# Binding an exposed strand on a putative carbinolamine dehydratase

The edge of a β-sheet poses a particular chemical problem. Its backbone amides and carbonyls offer hydrogen bonds, but any partner strand can supply those, so recognition also depends on fitting the side chains around them. On this putative pterin-4-alpha-carbinolamine dehydratase from Pseudomonadaceae, those surroundings mix leucines and aromatic rings with charged groups.

The target sequence: MSTLADEPLTHGDQTALEPAALESLTSNLDGWTINRSTDIPRIEKTFKFADFASALAFTNRVGELAEQENHHPALLTEWGKVTVSWWTHTLRGVHRNDVIMAARTERLA

The starting design, a 79-residue minibinder: GARRLSEEEAERILAEYLGDRYAKFEVLSAERTPNGVRIRGRMPSEDDPKMHPANAWFDRNGNIALLMRFASEEAAERS

This is the structural model for those sequences.
Amino acid sequence: MSTLADEPLTHGDQTALEPAALESLTSNLDGWTINRSTDIPRIEKTFKFADFASALAFTNRVGELAEQENHHPALLTEWGKVTVSWWTHTLRGVHRNDVIMAARTERLA
Amino acid sequence: GARRLSEEEAERILAEYLGDRYAKFEVLSAERTPNGVRIRGRMPSEDDPKMHPANAWFDRNGNIALLMRFASEEAAERS
């Protein structure tokens, strides 16, 4: 997990993960699931906090990470929780970069 | 290039993102902005059935950048 978060993002070969690879990589992340409610799979996790202010602060830290890497998640911020979803829109699926960003998101919690 | 996202497309994307939770999402308005689309609405949470303001922001390409459920209308208006 921590070694994946340290892996640099790639920009040259942009292909979505094969289903088996997606399952394997996601299973190594604590508490992340693959959401297939649409034709575009994404990986996501809900993080719990004491209140809205703590949830908002986390939201902003993830936003800063996203801006630094120019790769952005969907964020759902509610009182006491934030749901973070990663996928690559142009690929309509999950890339290894998305799993790297998920691992980095864990470090911000 | 980026294509221009319509309000209807943004509502469909929001419905897909929220899944079953969208059944309780009340759309109040959807409008194009210079940077994309903004949907203003209300929704409950998993733990609180009370409807609270919730706003969603989409970029021009249909990516959901942020969805927030607020404690008050005033907080939502400042978003």
């Amino acid at each position: 997990m921590s070694t994946l978060a340290d892996e640099p993002l790639t920009h040259g070969d942009q292909t979505a993960l094969e289903p088996a690879a997606l399952e394997s990589l996601t299973s190594n992340l604590d508490g992340w699931t693959i959401n297939r409610s649409t034709d575009i799979p994404r990986i996501e996790k809900t993080f719990k906090f004491a209140d809205f202010a703590s949830a908002l602060a986390f939201t902003n830290r993830v936003g800063e990470l996203a801006e630094q890497e120019n790769h952005h998640p969907a964020l759902l911020t509610e009182w006491g929780k934030v749901t973070v979803s990663w996928w690559t829109h142009t690929l309509r699926g999950v890339h290894r970069n998305d799993v790297i960003m998920a691992a980095r998101t864990e470090r911000l919690a | 290039g980026a294509r221009r996202l319509s309000e209807e497309e943004a509502e469909r994307i929001l419905a897909e993102y929220l899944g079953d939770r969208y059944a309780k999402f009340e759309v109040l308005s959807a409008e194009r902005t210079p940077n994309g689309v903004r949907i203003r609405g209300r929704m409950p949470s998993e733990d609180d059935p009370k409807m609270h303001p919730a706003n969603a922001w989409f970029d021009r390409n249909g990516n959901i950048a942020l969805l927030m459920r607020f404690a008050s209308e005033e907080a939502a208006e400042r978003s």

All structures and outcomes here came from computational prediction, and none was checked by experiment.

In the starting model, the binder's fourth strand ran alongside the target's edge strand. Binder L67 and R69 paired with the backbone at target L75 and T77, while binder M68 reached target L56 on a nearby helix. Binder Y17 lay against target R42 and A74, and binder R21 formed a salt bridge with target E78.

Each variant was built on the best design so far, called the template, and compared with it. Mutations always refer to the binder.

## L67M

L67M left predicted binding about the same, and the template stayed. Methionine kept the backbone hydrogen bonds to target L75 and T77 and rested on target L76 as leucine had, suggesting that this spot accepted either aliphatic shape.

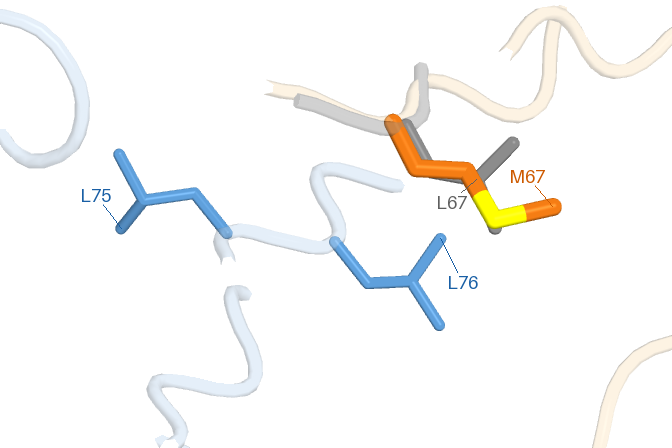
L67M beside target L75 and L76, with the old side chain in gray, the new one in orange and target residues in blue. Here and below, any dashes link polar atoms that lie close in one sampled model; the text counts only contacts that most of the models share.

## S45H/A65F/R69K

S45H/A65F/R69K was neither a better nor a poorer predicted binder and was not kept. Positions 45 and 65 only grazed the target before and after. Lysine at 69 preserved the positive charge but lost arginine's backbone pairing with target T77 and its contact with E78, merely brushing F52. The contacts did not explain why that cost so little.

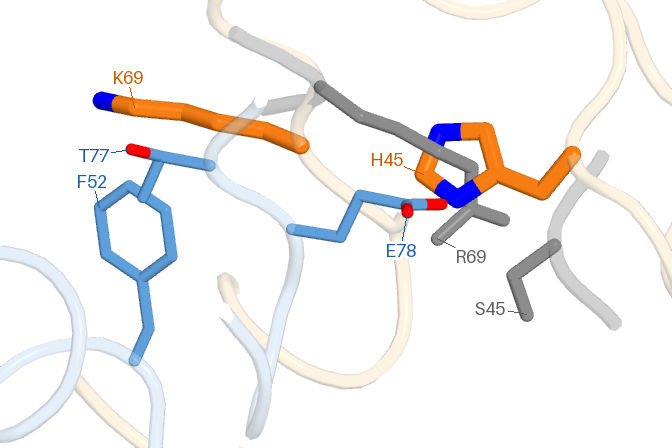
R69K and S45H with target F52, T77 and E78.

## D47N

D47N made no real difference to predicted binding, so it was left out. Aspartate and asparagine both sat at the fringe of target K81, perhaps too loosely engaged for charge to matter. New contacts elsewhere, with target W87 and H89, brought no net gain.

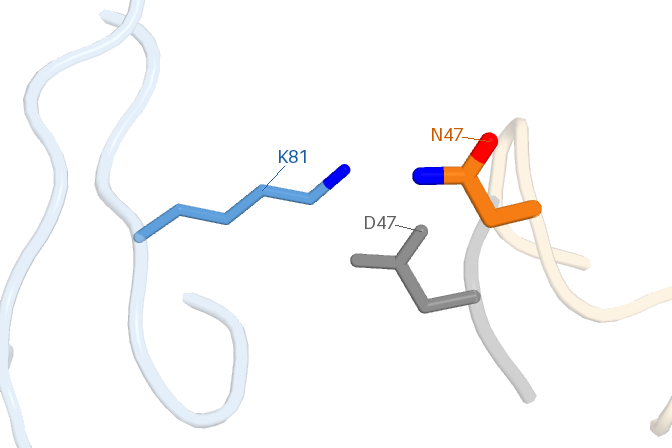
D47N near target K81.

## R21F/L66V/L67V

R21F/L66V/L67V was a better predicted binder and became the template. On the second helix, position 21 traded its salt bridge with target E78 for hydrophobic contact with L76. The valines kept the leucines' contacts, and their β-branched shape generally suits strands.

The binder also shifted: its Y17 moved from target R42 and A74 to H89, its M43 reached target L76, and its S45 hydrogen-bonded to target E78. No single mutation could be credited.

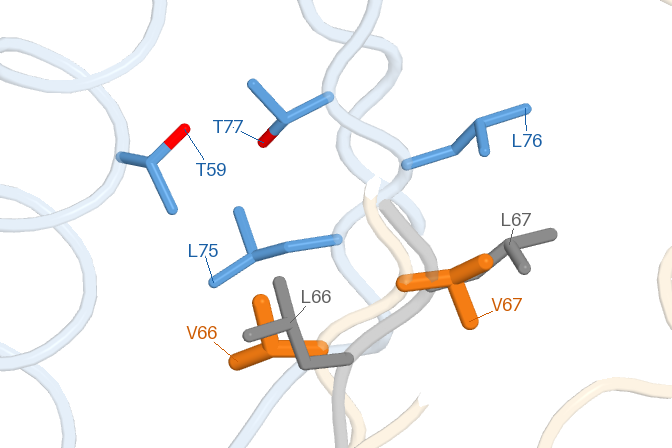
L66V and L67V with target T59, L75, L76 and T77.

## Y17S/F70M

Y17S/F70M was a far poorer predicted binder and was dropped. In the template, binder Y17 had rested on target H89 and binder F70 on target F52. With both rings removed, no reliable complex emerged, though either loss could have been responsible.

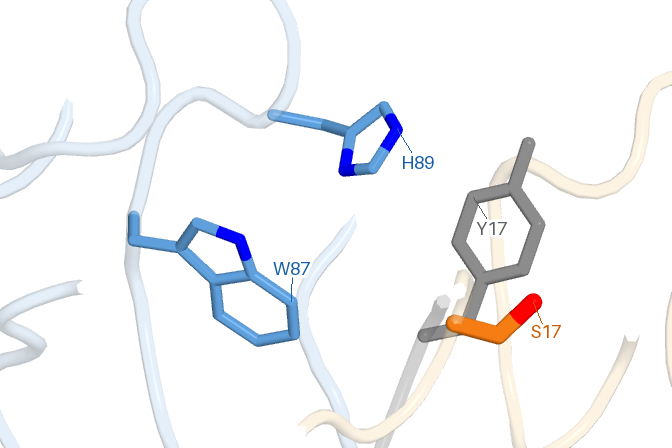
Y17S near target W87 and H89, with the variant laid onto the earlier design's pose.

## E16Y/Y17T/R69M

Predicted binding was also far poorer for E16Y/Y17T/R69M, which was discarded. Binder E16 had only skimmed target W87, but the other mutations removed the ring against target H89 and a salt bridge that R69 now made with target E78. The binder's placement became uncertain.

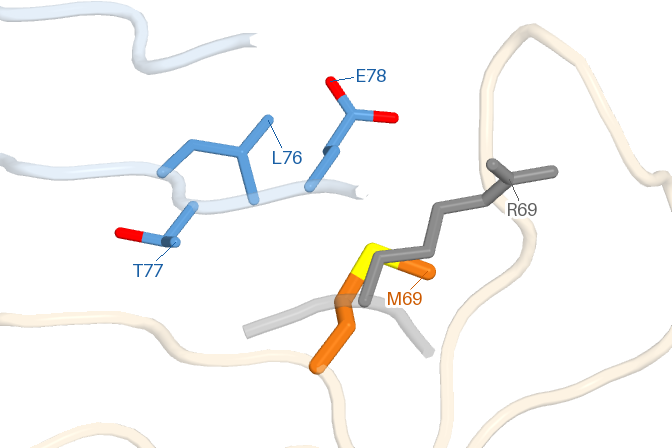
R69M with target L76, T77 and E78.

## V67H

V67H gave a poorer predicted binder, leaving the template in place. Valine had paired with target L75 and T77 and leaned on L76. Histidine lost all of this and touched target T59 in a shifted pose. A polar ring probably fitted badly where leucine, methionine and valine had been accommodated.

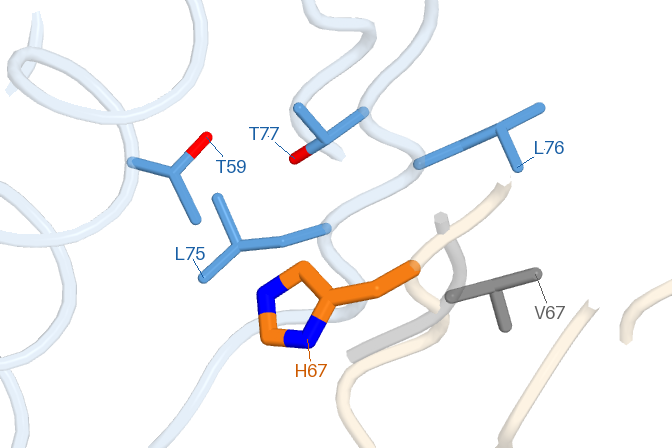
V67H with target T59, L75, L76 and T77.

## E16R/A65S/M68Y

E16R/A65S/M68Y was rejected as a far poorer predicted binder. Binder A65 had sat against target A74 while pairing with L75, and binder M68 had nestled against target L56 and T77. A rigid tyrosine may have crowded that space, but the added hydroxyl at 65 and charge reversal at 16 could also have contributed, and there was no dependable pose to inspect.

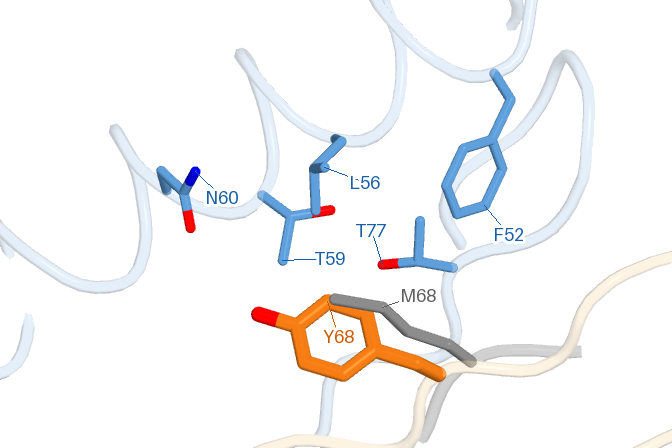
M68Y with target F52, L56, T59, N60 and T77.

## R69Y

On its own, R69Y produced a far poorer predicted binder and was not adopted. Arginine had paired with the backbone of target T77 while lying along E78 and forming a salt bridge with it. Tyrosine yielded no credible docking. Since lysine had been tolerated in an earlier combination, a flexible, positive side chain seemed to suit this acidic neighbor.

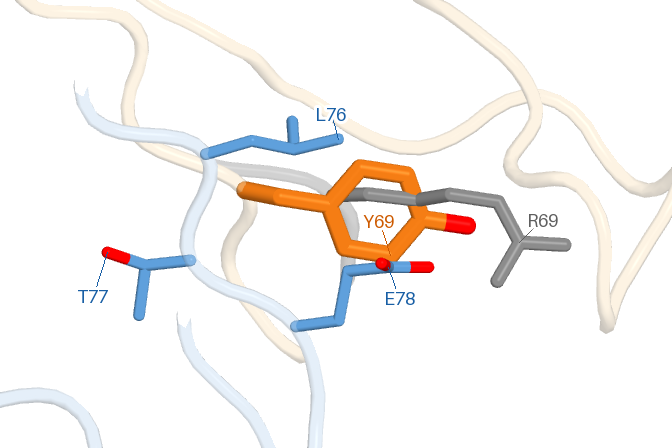
R69Y with target L76, T77 and E78.

## V67M/M68S/R69N

The strand variant V67M/M68S/R69N was a far poorer predicted binder and went no further. Its pose could not be trusted. Methionine at 67 had been harmless in the starting design, so suspicion fell on the small serine, in place of the side chain touching target L56, and the neutral asparagine facing target E78.

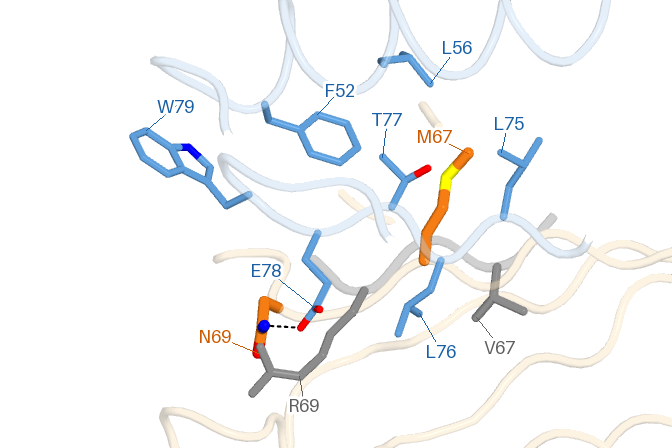
V67M and R69N with target F52, L56 and the stretch from L75 to W79.

## M43F/R69Q

M43F/R69Q likewise proved a far poorer predicted binder, and the template held. Phenylalanine stiffened a second-strand side chain that had touched target L76, while glutamine removed the charge beside target E78. No well-defined complex remained, which fitted a preference for a cation at 69 without isolating it.

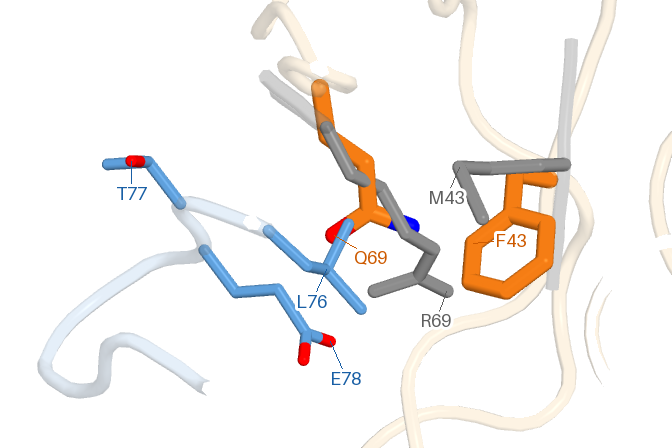
M43F and R69Q with target L76, T77 and E78.

## A65L/A75L

A65L/A75L was a far better predicted binder and took over as the template. Position 65 kept its backbone pairing with target L75 but no longer packed against A74. The binder's own position 75, on its third helix, had no consistent target contact before or after.

As the pose shifted, binder Y17 returned to target R42 and A74 and binder L18 reached target L76, while binder R69 stopped packing against E78. The leucines may have acted indirectly through the binder's fold, but their effects were not separated.

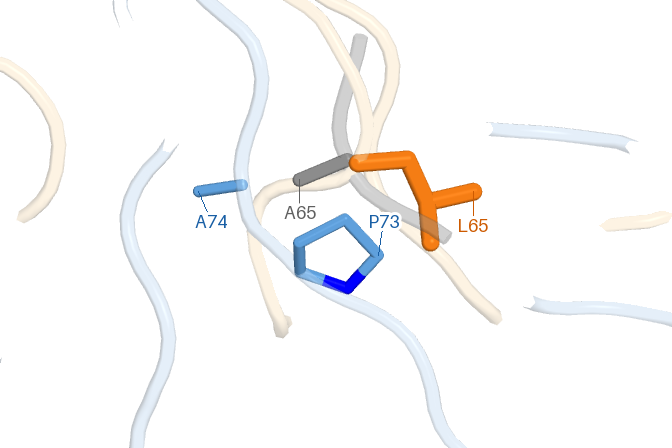
A65L beside target P73 and A74.

## S45N/F70I

With S45N/F70I, the design became a far poorer predicted binder, so neither mutation was retained. Binder S45 had hydrogen-bonded to target E78, and binder F70 had met the ring of target F52. The variant had no convincing pose, perhaps because asparagine changed the hydrogen-bond geometry or isoleucine could not replace a flat ring.

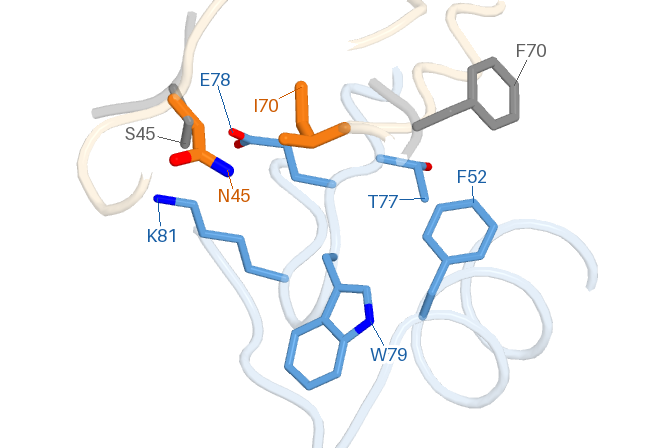
S45N and F70I with target F52, T77, E78, W79 and K81.

## P44A/V66L/V67L

P44A/V66L/V67L was a comparable predicted binder and did not displace the template. Loop position 44 made no lasting target contact, and the restored leucines touched target L75 and L76 as the valines had, with backbone pairing intact. Valine was apparently not essential in this template.

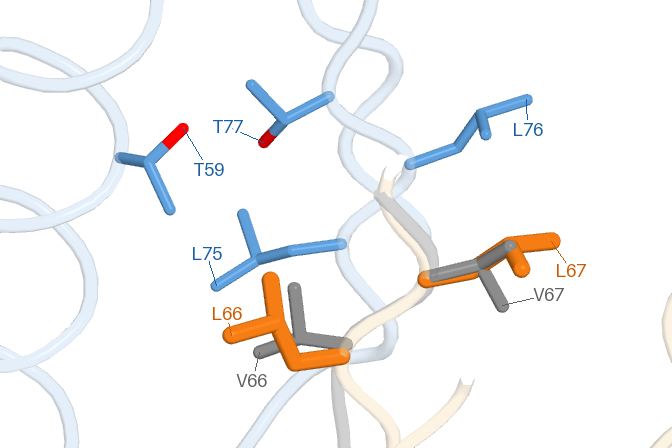
V66L and V67L with target T59, L75, L76 and T77.

## Y17V/Y22F/L65N

Y17V/Y22F/L65N came out a far poorer predicted binder and was set aside. Valine at 17 kept the backbone hydrogen bond to target R42 but lost tyrosine's packing against R42, A74 and L76. Position 22 also lost touch with target L76, while asparagine at 65 stayed paired with target L75 and touched A74. The surviving backbone bonds apparently could not make up for the side-chain changes.

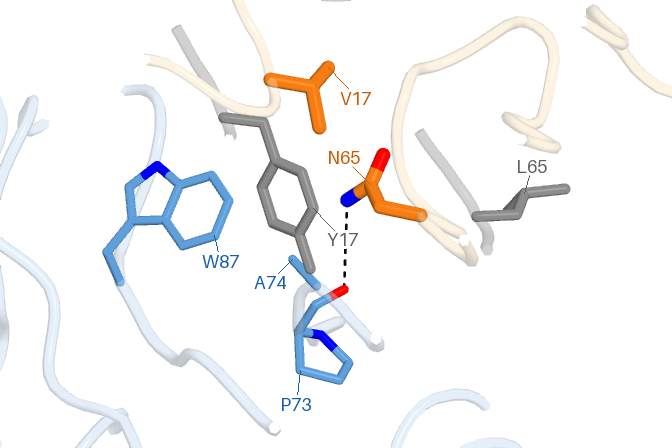
Y17V and L65N with target P73, A74 and W87, with the old binder laid onto the new pose.

## M43F/S45W

M43F/S45W, a far poorer predicted binder, was not carried forward. Binder M43 had by now only glanced off target L76, while binder S45 hydrogen-bonded to target E78. Two bulky rings may have overfilled this region, and no reliable binding mode was found.

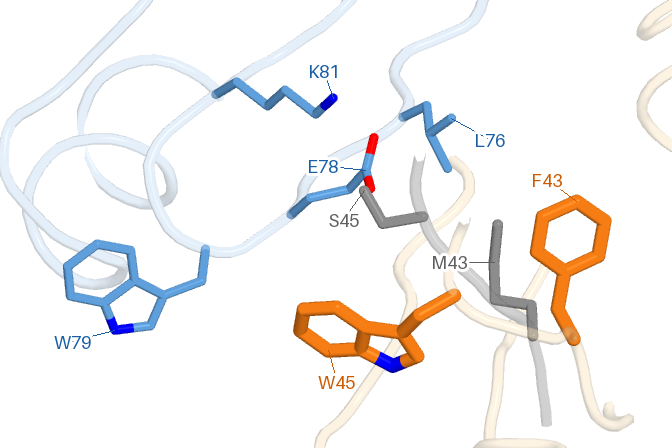
M43F and S45W with target L76, E78, W79 and K81.

## D20G

D20G made a poorer predicted binder and was passed over. The aspartate had no persistent target contact, and glycine just brushed target S37 and T38. Yet the pose moved: binder E16 gained a salt bridge with target R92, while binder Y17 and L18 lost their packing on target R42 and L76, respectively. Glycine may have loosened the binder's second helix.

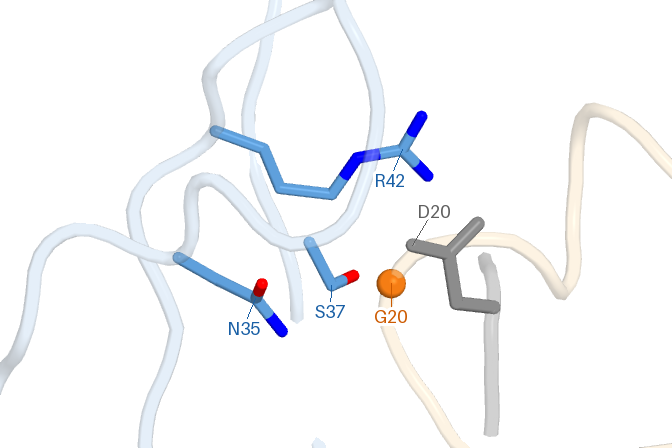
D20G with target N35, S37 and R42, with the old binder laid onto the new pose.

## A71P

A71P was a better predicted binder and became the new template. Alanine, in the loop after the pairing strand, had made no regular target contact. Proline settled against target F52 and W79, and binder L75 now reached F52 too. Proline's ring packs well on aromatic faces, and its rigidity may also have steadied the loop.

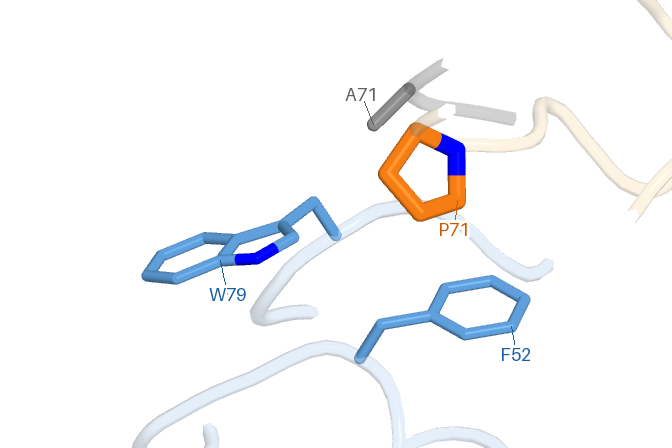
A71P with target F52 and W79.

## Y17F/D20G/F25I

Y17F/D20G/F25I was a far poorer predicted binder, and the template was unchanged. Phenylalanine at 17 kept the backbone bond to target R42, but its ring left R42 and A74 for W87. Glycine at 20 gained a backbone bond to target S37, and position 25 stayed without steady contact. Because D20G had already hurt alone, the missing tyrosine hydroxyl could not take all the blame.

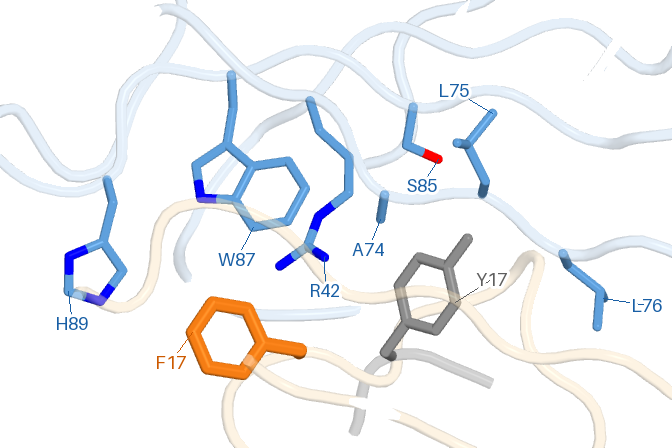
Y17F with target R42, A74, L75, L76, S85, W87 and H89.

## The final design

The best design overall carried R21F/A65L/L66V/L67V/A71P/A75L. It was a far better predicted binder than the start, with a confidently modelled interface.

Its sequence: GARRLSEEEAERILAEYLGDFYAKFEVLSAERTPNGVRIRGRMPSEDDPKMHPANAWFDRNGNILVVMRFPSEELAERS

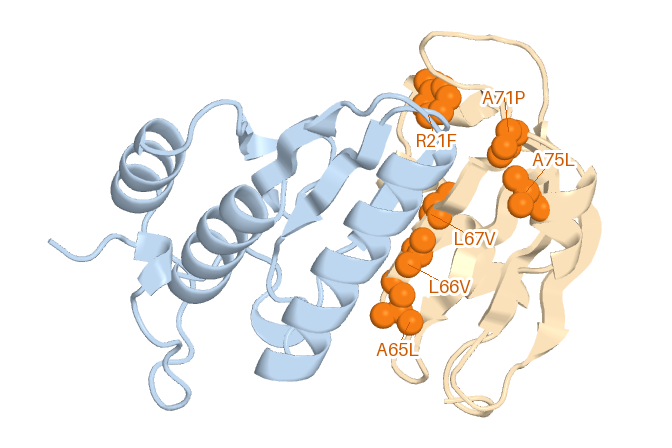
The final complex, with the target in pale blue, the binder in pale orange and side chains that differ from the start as orange spheres.

## What this target wants

The predictions favored a strand paired with target L75 and T77 through binder positions 65, 67 and 69, with aliphatic side chains at 66 and 67 covering target L75 and L76. They also favored a hydrophobic cluster around target F52, built from binder M68, F70, P71 and L75, with the methionine reaching target L56 and the proline reaching W79.

On the flanks, the preferred designs kept tyrosine at 17 against target R42 and A74, a small hydrogen-bonding serine at 45 beside target E78, and a positive residue at 69, although its salt bridge was not a feature of the final model. Leucines at 65 and 75 were favored as a pair.

The clearest things to avoid, judging by single mutations, were histidine at 67, tyrosine at 69 and glycine at 20. Replacing Y17, M43, M68 or F70 also went with much poorer predicted binding, but always alongside other mutations, so those warnings were less certain.